The target was a type II toxin-antitoxin system RelE family toxin from Desulfovibrionaceae.

Target sequence: MVRIEILKKAHRQLGKLPAAESDAIDDAIDALPSWPNCRNVKKLTDRAGYRLRAGAYRVFFQVEDGKVVITEVKKRNERTY

Starting antibody Fv, numbered sequentially along each chain: VH: EVKLVESGGGLVKPGGSLKLSCAASGFTISSYNMSWVRQTADKRLEWVASIYYDGSIYYSGSVKGRFTISRDIARNILYLQMSSLRSEDTAMYYCARRLRYLPSNIHWGQGTLVTVSS VL: DVVVTQTPLSLPVSLGDQASISCRSSEVDVDSQGYYFIEWYLQKPGQSPKLLIYKAEFQAPGVPDRFSGSGSGTDFTLKISRVEAEDLGVYYCFDPSPSSSKFGGGTKLEIK

Backbone model:
């Protein structure tokens, strides 16, 4: 099982969410300790890392030295990706 | 909607036993770390016991050997079996869902009162 | 065992004042990103405690921006930049160490 780390920027973004959205994202993040055997994940094409789909949100992460490091949480914007 | 509802509190004599229940809805208790926390009349809060999602169990030194935390996953209920009760165990007992990754995971019930008195 | 000391025990304020509450914990775990495991709660009369700040500095969802947490090592601070009536109640810091979780003794924020 891979450890989950959350960077400061991601923590600040998560703190601005409604509780219900935060719970849904937390449930989605709980799939990541099974890396690389994870659903709802895509490798990013224009930069290093991955994104996890969590309802209306996308969770951006990188994998380093047996850890999943969550870098950002953003509301889905198809033109951005 | 996440809800935690404690029950089973009441008046009990020193040396007696009591079993508290916490009915959970809106989430699966086996997916989270769950705790009992108590509040005495002077408003001090004291952590009592935790059961982690992986089944690991921890007790405060003040209750170890006397209290047992457990859960019924099928019914989605957290328990606290209390034995050898003392007057200093008198408190409002809260069931709490603990932090996993995000702060919205933390949720407390309304509490159930336990009074240990002759 | 972890020892958590919270000061002051009572903090009288006027509405609009800045308020500052201190928490010292003898042992505080740190995640691999350097964030301290310290939580802050507010309990209003007749209610259960409600999370304000987690990992010493991050606001829980729905918490107004006037609440901020800071600190490192063993010393942590909760600040309220401009106290409002709904901020009155008892504040607790919490060290969530798995085998030795500990609350501070509480700080009652009240009107002068």
């Amino acid at each position: 099982m891979v450890r989950i780390e959350i960077l400061k920027k991601a923590h600040r973004q998560l703190g601005k969410l409604p509780a219900a959205e935060s719970d849904a994202i937390d449930d989605a993040i709980d799939a990541l300790p099974s890396w690389p055997n994870c659903r709802n994940v895509k490798k990013l094409t224009d930069r290093a890392g991955y994104r996890l789909r969590a309802g209306a949100y996308r969770v951006f992460f990188q994998v380093e030295d047996g850890k999943v490091v969550i870098t950002e949480v953003k509301k889905r914007n198809e033109r951005t990706y | 909607e996440v809800k935690l509802v404690e029950s089973g509190g009441g008046l009990v004599k020193p040396g007696g036993s009591l079993k508290l229940s916490c009915a959970a809805s809106g989430f699966t208790i086996s997916s989270y770390n769950m705790s009992w926390v108590r509040q005495t009349a002077d408003k001090r809060l004291e952590w009592v016991a935790s059961i982690y999602y992986d089944g690991s169990i921890y007790y405060s030194g003040s209750v170890k050997g006397r209290f047992t935390i457990s859960r019924d996953i099928a019914r989605n209920i957290l328990y606290l079996q209390m034995s050898s009760l003392r007057s200093e165990d008198t408190a409002m007992y809260y069931c709490a869902r603990r932090l996993r990754y995000l702060p919205s995971n933390i949720h407390w019930g309304q509490g159930t009162l336990v009074t240990v008195s002759s | 065992d972890v020892v958590v000391t919270q000061t002051p025990l009572s903090l009288p304020v006027s509405l609009g004042d800045q308020a500052s509450i201190s928490c010292r914990s003898s042992e505080v775990d740190v995640d691999s990103q350097g964030y301290y495991f310290i939580e802050w709660y507010l309990q209003k009369p007749g209610q259960s405690p409600k999370l304000l700040i987690y990992k010493a500095e991050f606001q829980a969802p729905g918490v107004p921006d006037r609440f901020s947490g800071s600190g490192s090592g063993t010393d942590f601070t909760l600040k309220i930049s401009r106290v409002e009536a709904e901020d009155l109640g008892v504040y607790y810091c919490f060290d969530p160490s798995p085998s030795s979780s500990k609350f501070g003794g509480g700080t009652k924020l009240e009107i002068k």

All structures and effects on binding were predicted computationally, and none was measured.

## Design 1

Heavy Y101D/light F58Q was predicted to weaken binding relative to the starting design. The complex could not be modelled reliably. Heavy Tyr101, in CDR-H3, had rested against target Ile4 and Ile29 and hydrogen-bonded to Asp30, while light Phe58, in CDR-L2, had covered target Lys8, His11 and Arg12. Both rings were lost, and aspartate probably suited the acidic surroundings of heavy position 101 poorly.

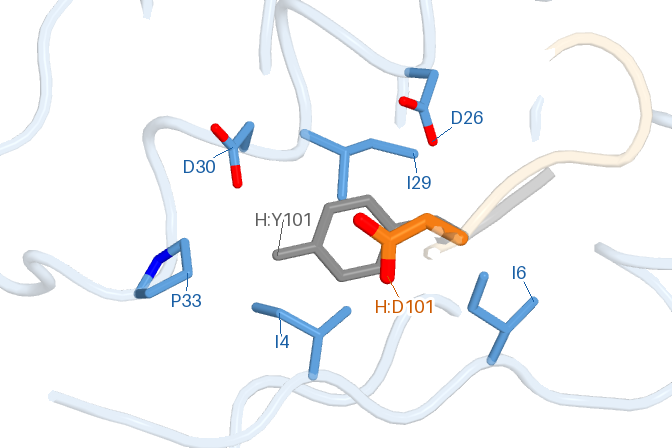
Heavy Y101D, laid onto the earlier pose near target Ile4, Asp26, Ile29 and Asp30, with the old side chain gray, the new one orange and target residues blue. Here and below, any dashes link polar atoms that lie close in one sampled model; the text goes by what most predictions agree on, which may be fewer bonds.

## Design 2

With heavy L102Y/light Y54N, the predicted effect was negative. No dependable binding mode emerged. Heavy Leu102 had occupied a hydrophobic patch of target Ile6, Leu14 and Ile25, where tyrosine may have been too bulky. Asparagine also removed the light framework ring that had contacted and hydrogen-bonded to target His11.

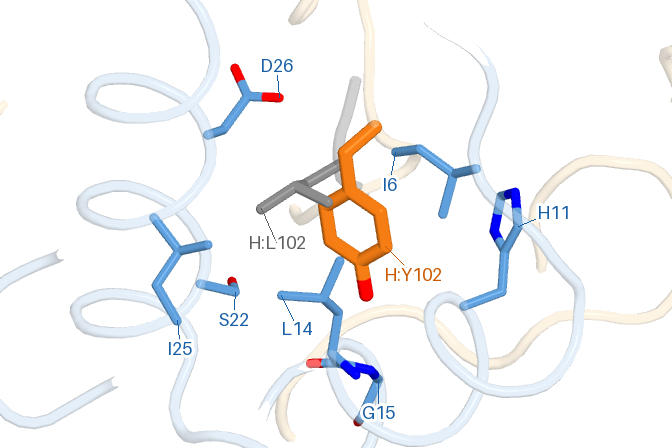
Heavy L102Y near target Ile6, Leu14, Ile25 and Asp26.

## Design 3

Light F58D left predicted binding essentially unchanged and was not kept. Aspartate gave up the contacts with target His11 and Arg12 but formed a salt bridge with Lys8, which may have compensated for the missing ring.

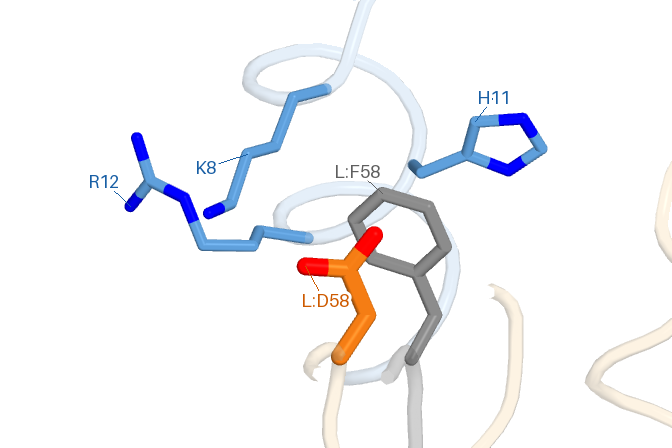
Light F58D near target Lys8, His11 and Arg12.

## Design 4

The heavy Y101H/light F58T design was predicted to bind more weakly. Its placement on the target was uncertain. Histidine offered less hydrophobic surface to target Ile4 and Ile29, and threonine had neither a ring nor a negative charge for Lys8, so either could have contributed.

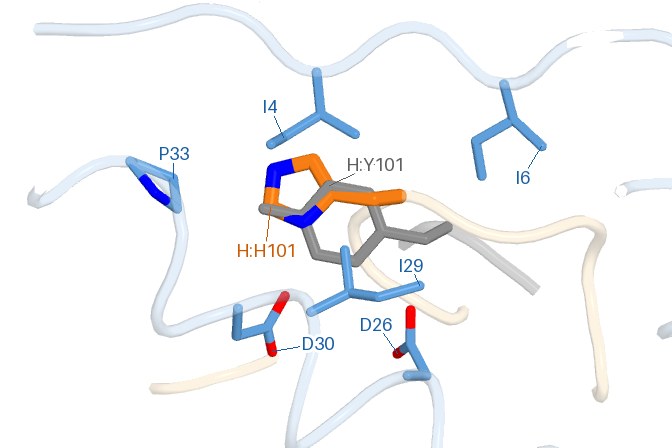
Heavy Y101H near target Ile4, Asp26, Ile29 and Asp30.

## Design 5

Heavy L99G/S104T made the modelled interaction much stronger, and this became the best design so far. Heavy Leu99 had lacked persistent target contacts, and glycine only grazed target Asp26. Heavy Thr104 brushed target Ser22 and Asp23, to which serine had hydrogen-bonded. Elsewhere, heavy Asn105 gained a hydrogen bond to target Asp27 and light Pro61 reached Gly15, although heavy Arg97 lost its salt bridge with Asp23. The mutated residues' own contacts did not explain the gain, which may have reflected a better-seated CDR-H3.

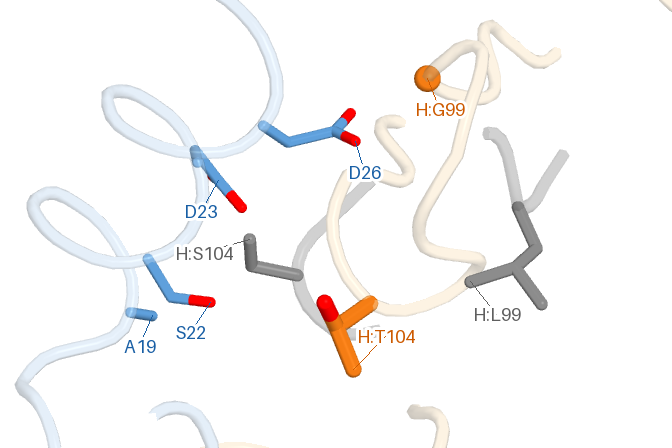
Heavy L99G/S104T near target Ala19, Ser22, Asp23 and Asp26.

## Design 6

The predicted effect of light S32P was neutral, and serine was retained. In CDR-L1, a hydrogen bond to target Glu5 gave way to a packing contact with the same residue, suggesting that the bond was dispensable.

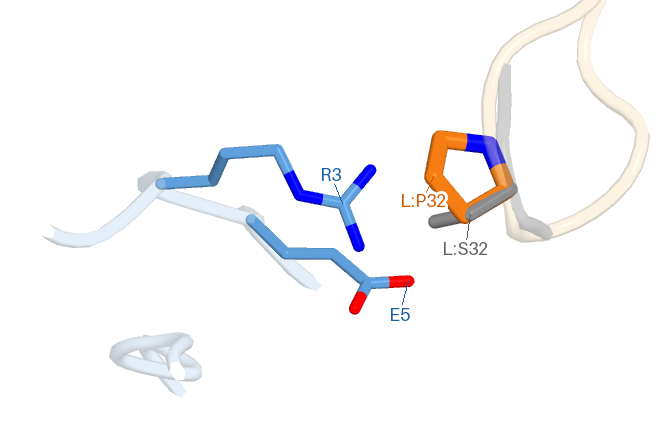
Light S32P near target Arg3 and Glu5.

## Design 7

Heavy N105K was predicted to weaken binding greatly. The model found no convincing arrangement for the complex. Asparagine had lain against target Asp23 and hydrogen-bonded to Asp26 and Asp27. Lysine complemented their charge, but its length probably fitted this close polar contact less well.

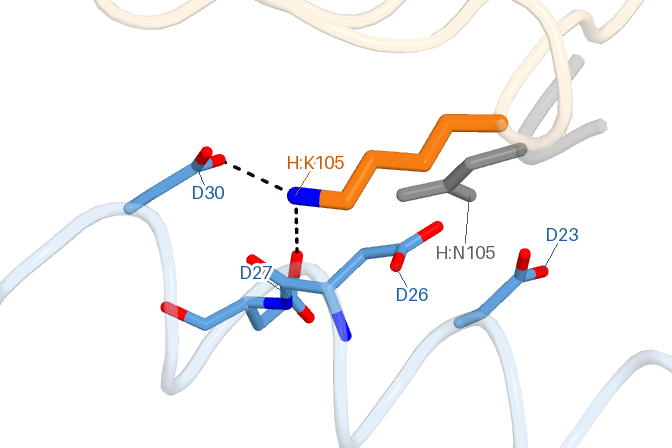
Heavy N105K near target Asp23, Asp26, Asp27 and Asp30.

## Design 8

The modelled interaction became weaker with light F58P. Proline still touched target His11 but lost Lys8 and Arg12. Both phenylalanine and the tolerated aspartate had engaged Lys8, so losing that contact was a plausible cause.

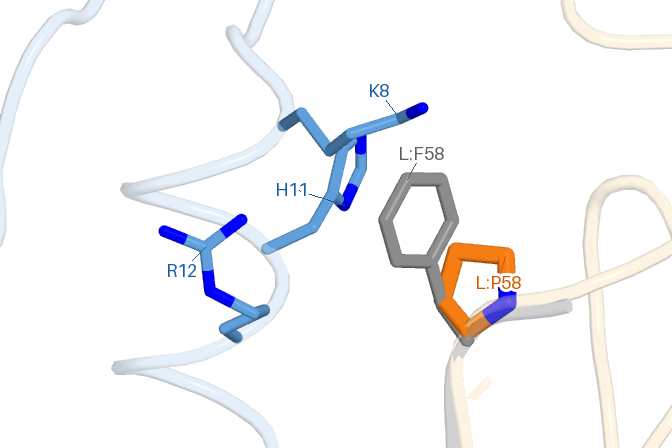
Light F58P near target Lys8, His11 and Arg12.

## Design 9

Heavy R98Y/N105T had a negative predicted effect. Neither residue at heavy position 98 maintained contact with the target. Heavy Thr105 lay against target Ser22 and Asp26 without asparagine's hydrogen bonds to Asp26 and Asp27. Those losses may have mattered, though an indirect effect of heavy Tyr98 remained possible.

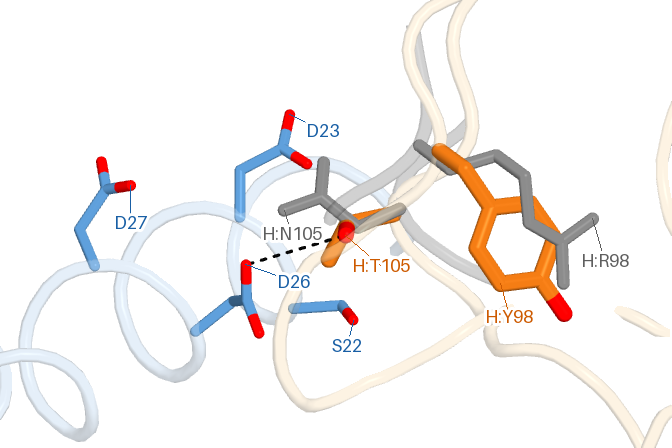
Heavy R98Y/N105T near target Ser22, Asp23, Asp26 and Asp27.

## Design 10

With heavy G99E/Y101W/N105K, the antibody was predicted to bind more weakly. Glutamate replaced a marginal contact with a negative charge close to target Asp26 and Asp30, which was probably repulsive. Tryptophan contacted target Arg3, Ile4 and Pro33 but lost Ile29 and the backbone hydrogen bond to Asp26. Lysine, accommodated this time, traded asparagine's hydrogen bonds for a salt bridge with target Asp23, while heavy Arg100 lost its bridge to Asp30.

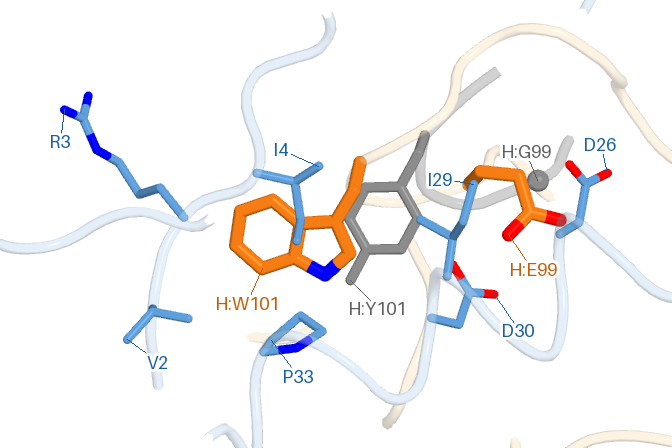
Heavy G99E/Y101W near target Arg3, Ile4, Asp26, Asp30 and Pro33.

## Design 11

Heavy L102N/light F58W made the modelled interaction much weaker. The antibody shifted on the target. Heavy Asn102 lost leucine's contacts with target Ile6 and Leu14 and its backbone hydrogen bond to Asp26. Light Trp58 kept target Lys8 and His11 but exchanged Arg12 for Ile6. A polar residue at the hydrophobic patch was a likely liability, although the larger ring could also have moved the antibody.

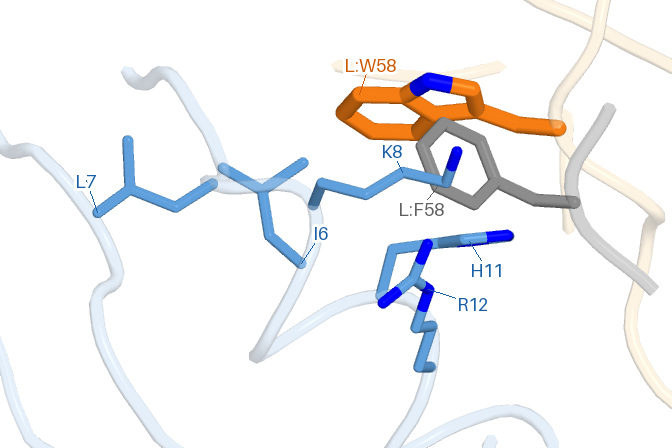
Light F58W near target Ile6, Lys8, His11 and Arg12.

## Design 12

The reversion heavy T104S was predicted to weaken binding. Threonine had lightly touched target Ser22 and Asp23, whereas serine grazed only Ser22. Contacts from heavy Tyr32 to target Asp27 and from light Pro61 to Gly15 also disappeared. Threonine thus appeared to contribute to the gain in design 5, perhaps because its branched side chain steadied the loop.

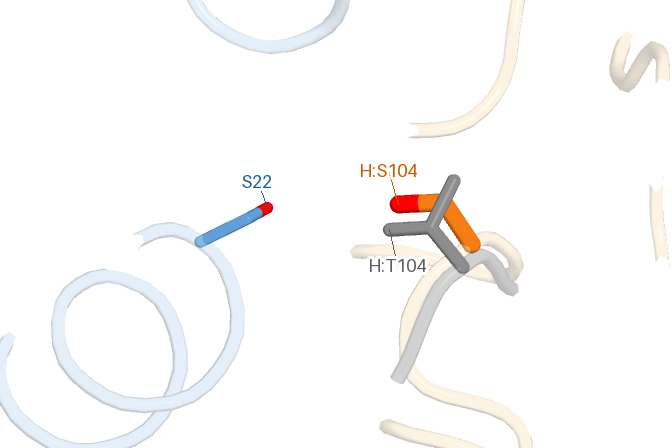
Heavy T104S beside target Ser22.

## Design 13

For light D29R/Q33N/P61V, the predicted effect was positive, and all three mutations joined the best design so far. Light position 29 had no lasting target contact before or after. Light Gln33 had contacted target Leu7 and hydrogen-bonded to the Ile6 backbone, whereas asparagine only skimmed that strand region. Light Val61 kept proline's contact with target Ala19 but lost Gly15.

The new contacts arose elsewhere: heavy Arg97 bridged to target Asp23, heavy Tyr101 hydrogen-bonded to Asp30, and heavy Leu102 reached Ile25. The benefit may have been indirect and could not be assigned to one mutation.

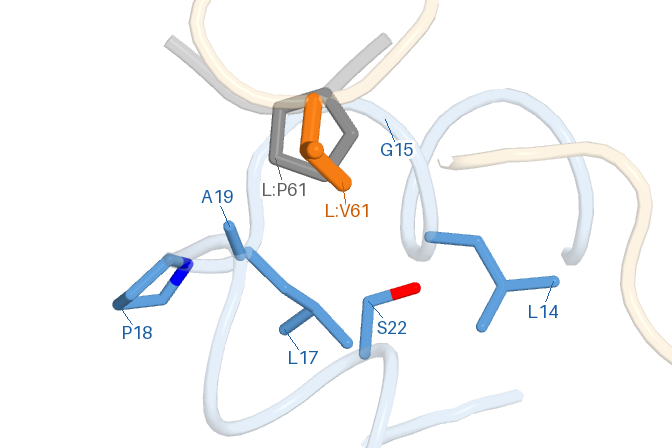
Light P61V near target Gly15, Leu17, Ala19 and Ser22.

## Design 14

Heavy R100K/Y101R/light Y35Q weakened the modelled interaction. Heavy Lys100 preserved arginine's salt bridge with target Asp30, and heavy Arg101 bridged to it too, but tyrosine's contacts with Ile4 and Ile29 were lost. Light Gln35 replaced glancing contacts with hydrogen bonds to target His11 and the Ile6 backbone. The added polar contacts may not have made up for the lost hydrophobic ones.

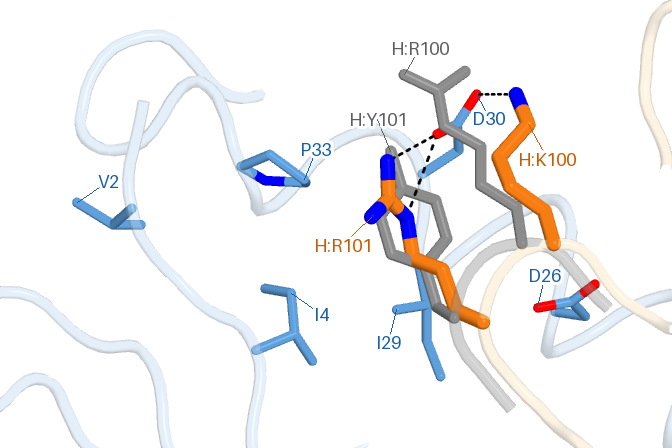
Heavy R100K/Y101R near target Ile4, Asp26, Ile29 and Asp30.

## Design 15

The light Y54H/F58N/V61S design was predicted to bind far more weakly. No reliable complex was obtained. Light Tyr54 and Phe58 had both contacted target His11, Phe58 had also covered Lys8, and light Val61 had touched Ala19. Smaller, more polar replacements probably stripped too much nonpolar surface from this side of the interface.

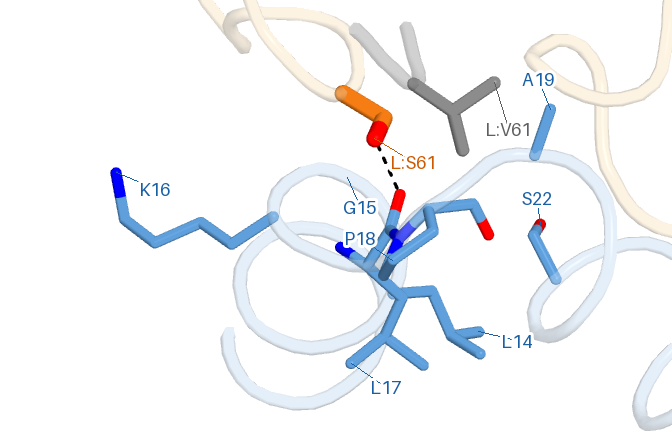
Light V61S near target Gly15, Leu17, Ala19 and Ser22.

## Design 16

The predicted effect of heavy G99K was negative. Where glycine had scarcely met target Asp26, lysine lay against it and formed salt bridges with Asp23 and Asp27. However, heavy Arg100 and Tyr101 lost their backbone hydrogen bonds to Asp26, and Arg100 lost its bridge to Asp30. The long side chain appeared to disturb the loop's fit despite its complementary charge.

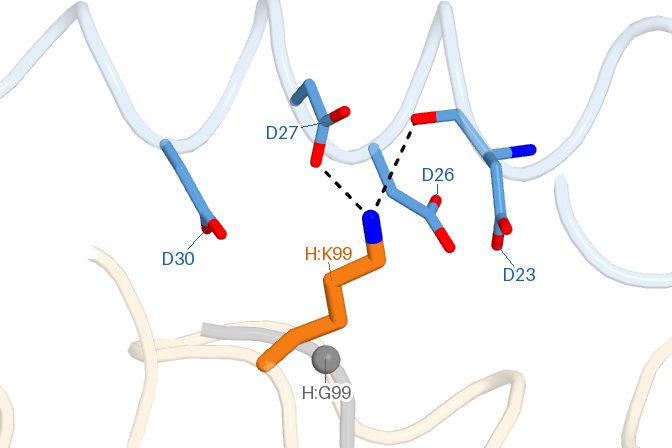
Heavy G99K near target Asp23, Asp26, Asp27 and Asp30.

## Design 17

Light P96R was predicted to strengthen binding and was carried into the best design so far. Neither residue at this CDR-L3 position made sustained contact with the target. Elsewhere, light Asn33 met target Glu5, light Lys55 met His11, and light Glu57 bridged to Lys8, while light Asp65 lost a salt bridge with Lys16. The effect was apparently indirect, possibly through loop shape or overall charge.

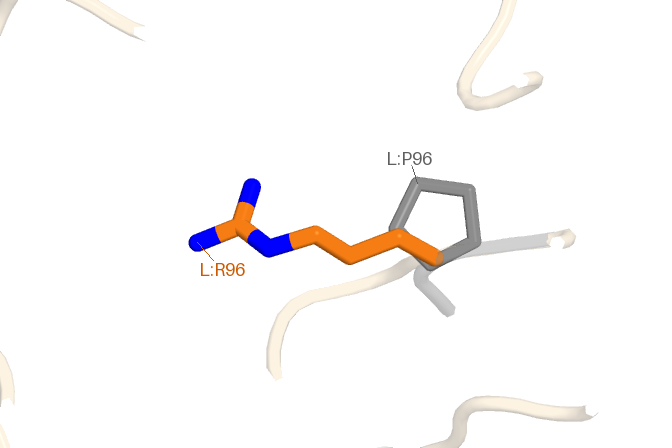
Light P96R, with no target residue close enough to be drawn.

## Design 18

Heavy R100Y/light Y54H had a strongly negative predicted effect. The antibody could not be placed with confidence. Tyrosine removed the charge that had paired heavy Arg100 with target Asp30, and histidine replaced the light-chain tyrosine that had hydrogen-bonded to target His11. Their separate costs were unresolved.

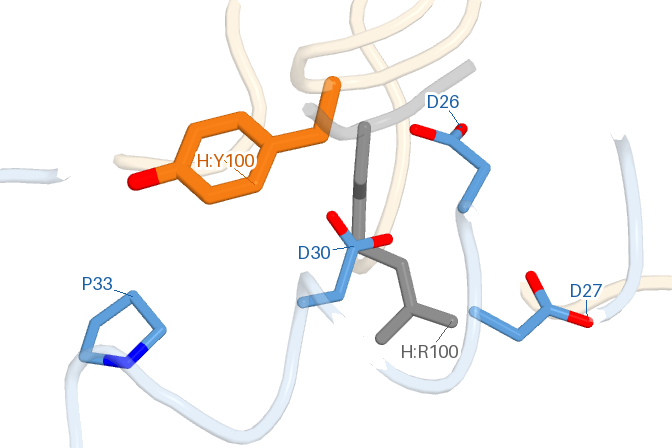
Heavy R100Y near target Asp26, Asp27, Asp30 and Pro33.

## Final design and target preferences

Design 17 was the best overall, carrying heavy L99G/S104T and light D29R/Q33N/P61V/P96R. It had a confidently modelled interface and was predicted to bind far more tightly than the starting design.

Final sequence: VH: EVKLVESGGGLVKPGGSLKLSCAASGFTISSYNMSWVRQTADKRLEWVASIYYDGSIYYSGSVKGRFTISRDIARNILYLQMSSLRSEDTAMYYCARRGRYLPTNIHWGQGTLVTVSS VL: DVVVTQTPLSLPVSLGDQASISCRSSEVRVDSNGYYFIEWYLQKPGQSPKLLIYKAEFQAVGVPDRFSGSGSGTDFTLKISRVEAEDLGVYYCFDRSPSSSKFGGGTKLEIK

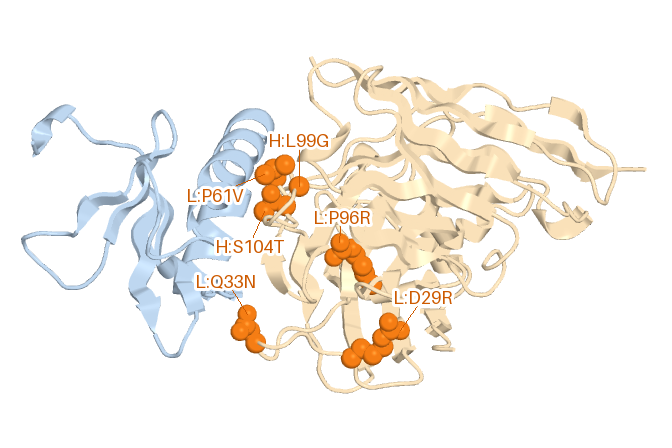
The final complex, with the target pale blue, the binder pale orange and side chains that differ from the start shown as orange spheres.

The predictions favored a CDR-H3 fitted closely to the target's acidic helix. The backbone of heavy residues 100–102 hydrogen-bonded to target Asp26, while heavy Arg97 and Arg100 paired with Asp23 and Asp30. Heavy Tyr101 supplied a ring for target Ile4 and Ile29, and heavy Leu102 an aliphatic side chain for Leu14 and Ile25, although both were only tested alongside other mutations. Single mutations supported compact residues around them: glycine at heavy 99, threonine at 104 and asparagine at 105.

On the light chain, the predictions favored keeping Tyr54 against target His11, Glu57 paired with Lys8, and a residue at position 58 that engaged Lys8, either phenylalanine or aspartate. Light Val61 provided a small nonpolar contact with target Ala19, and light Arg96 helped from outside the interface.

The predictions argued against lysine at heavy 99 or 105, proline at light 58 and, less directly, acidic residues facing target Asp26 and Asp30 or polar replacements at the hydrophobic contacts. Added salt bridges did not improve predicted binding when they came at the expense of CDR-H3's existing contacts.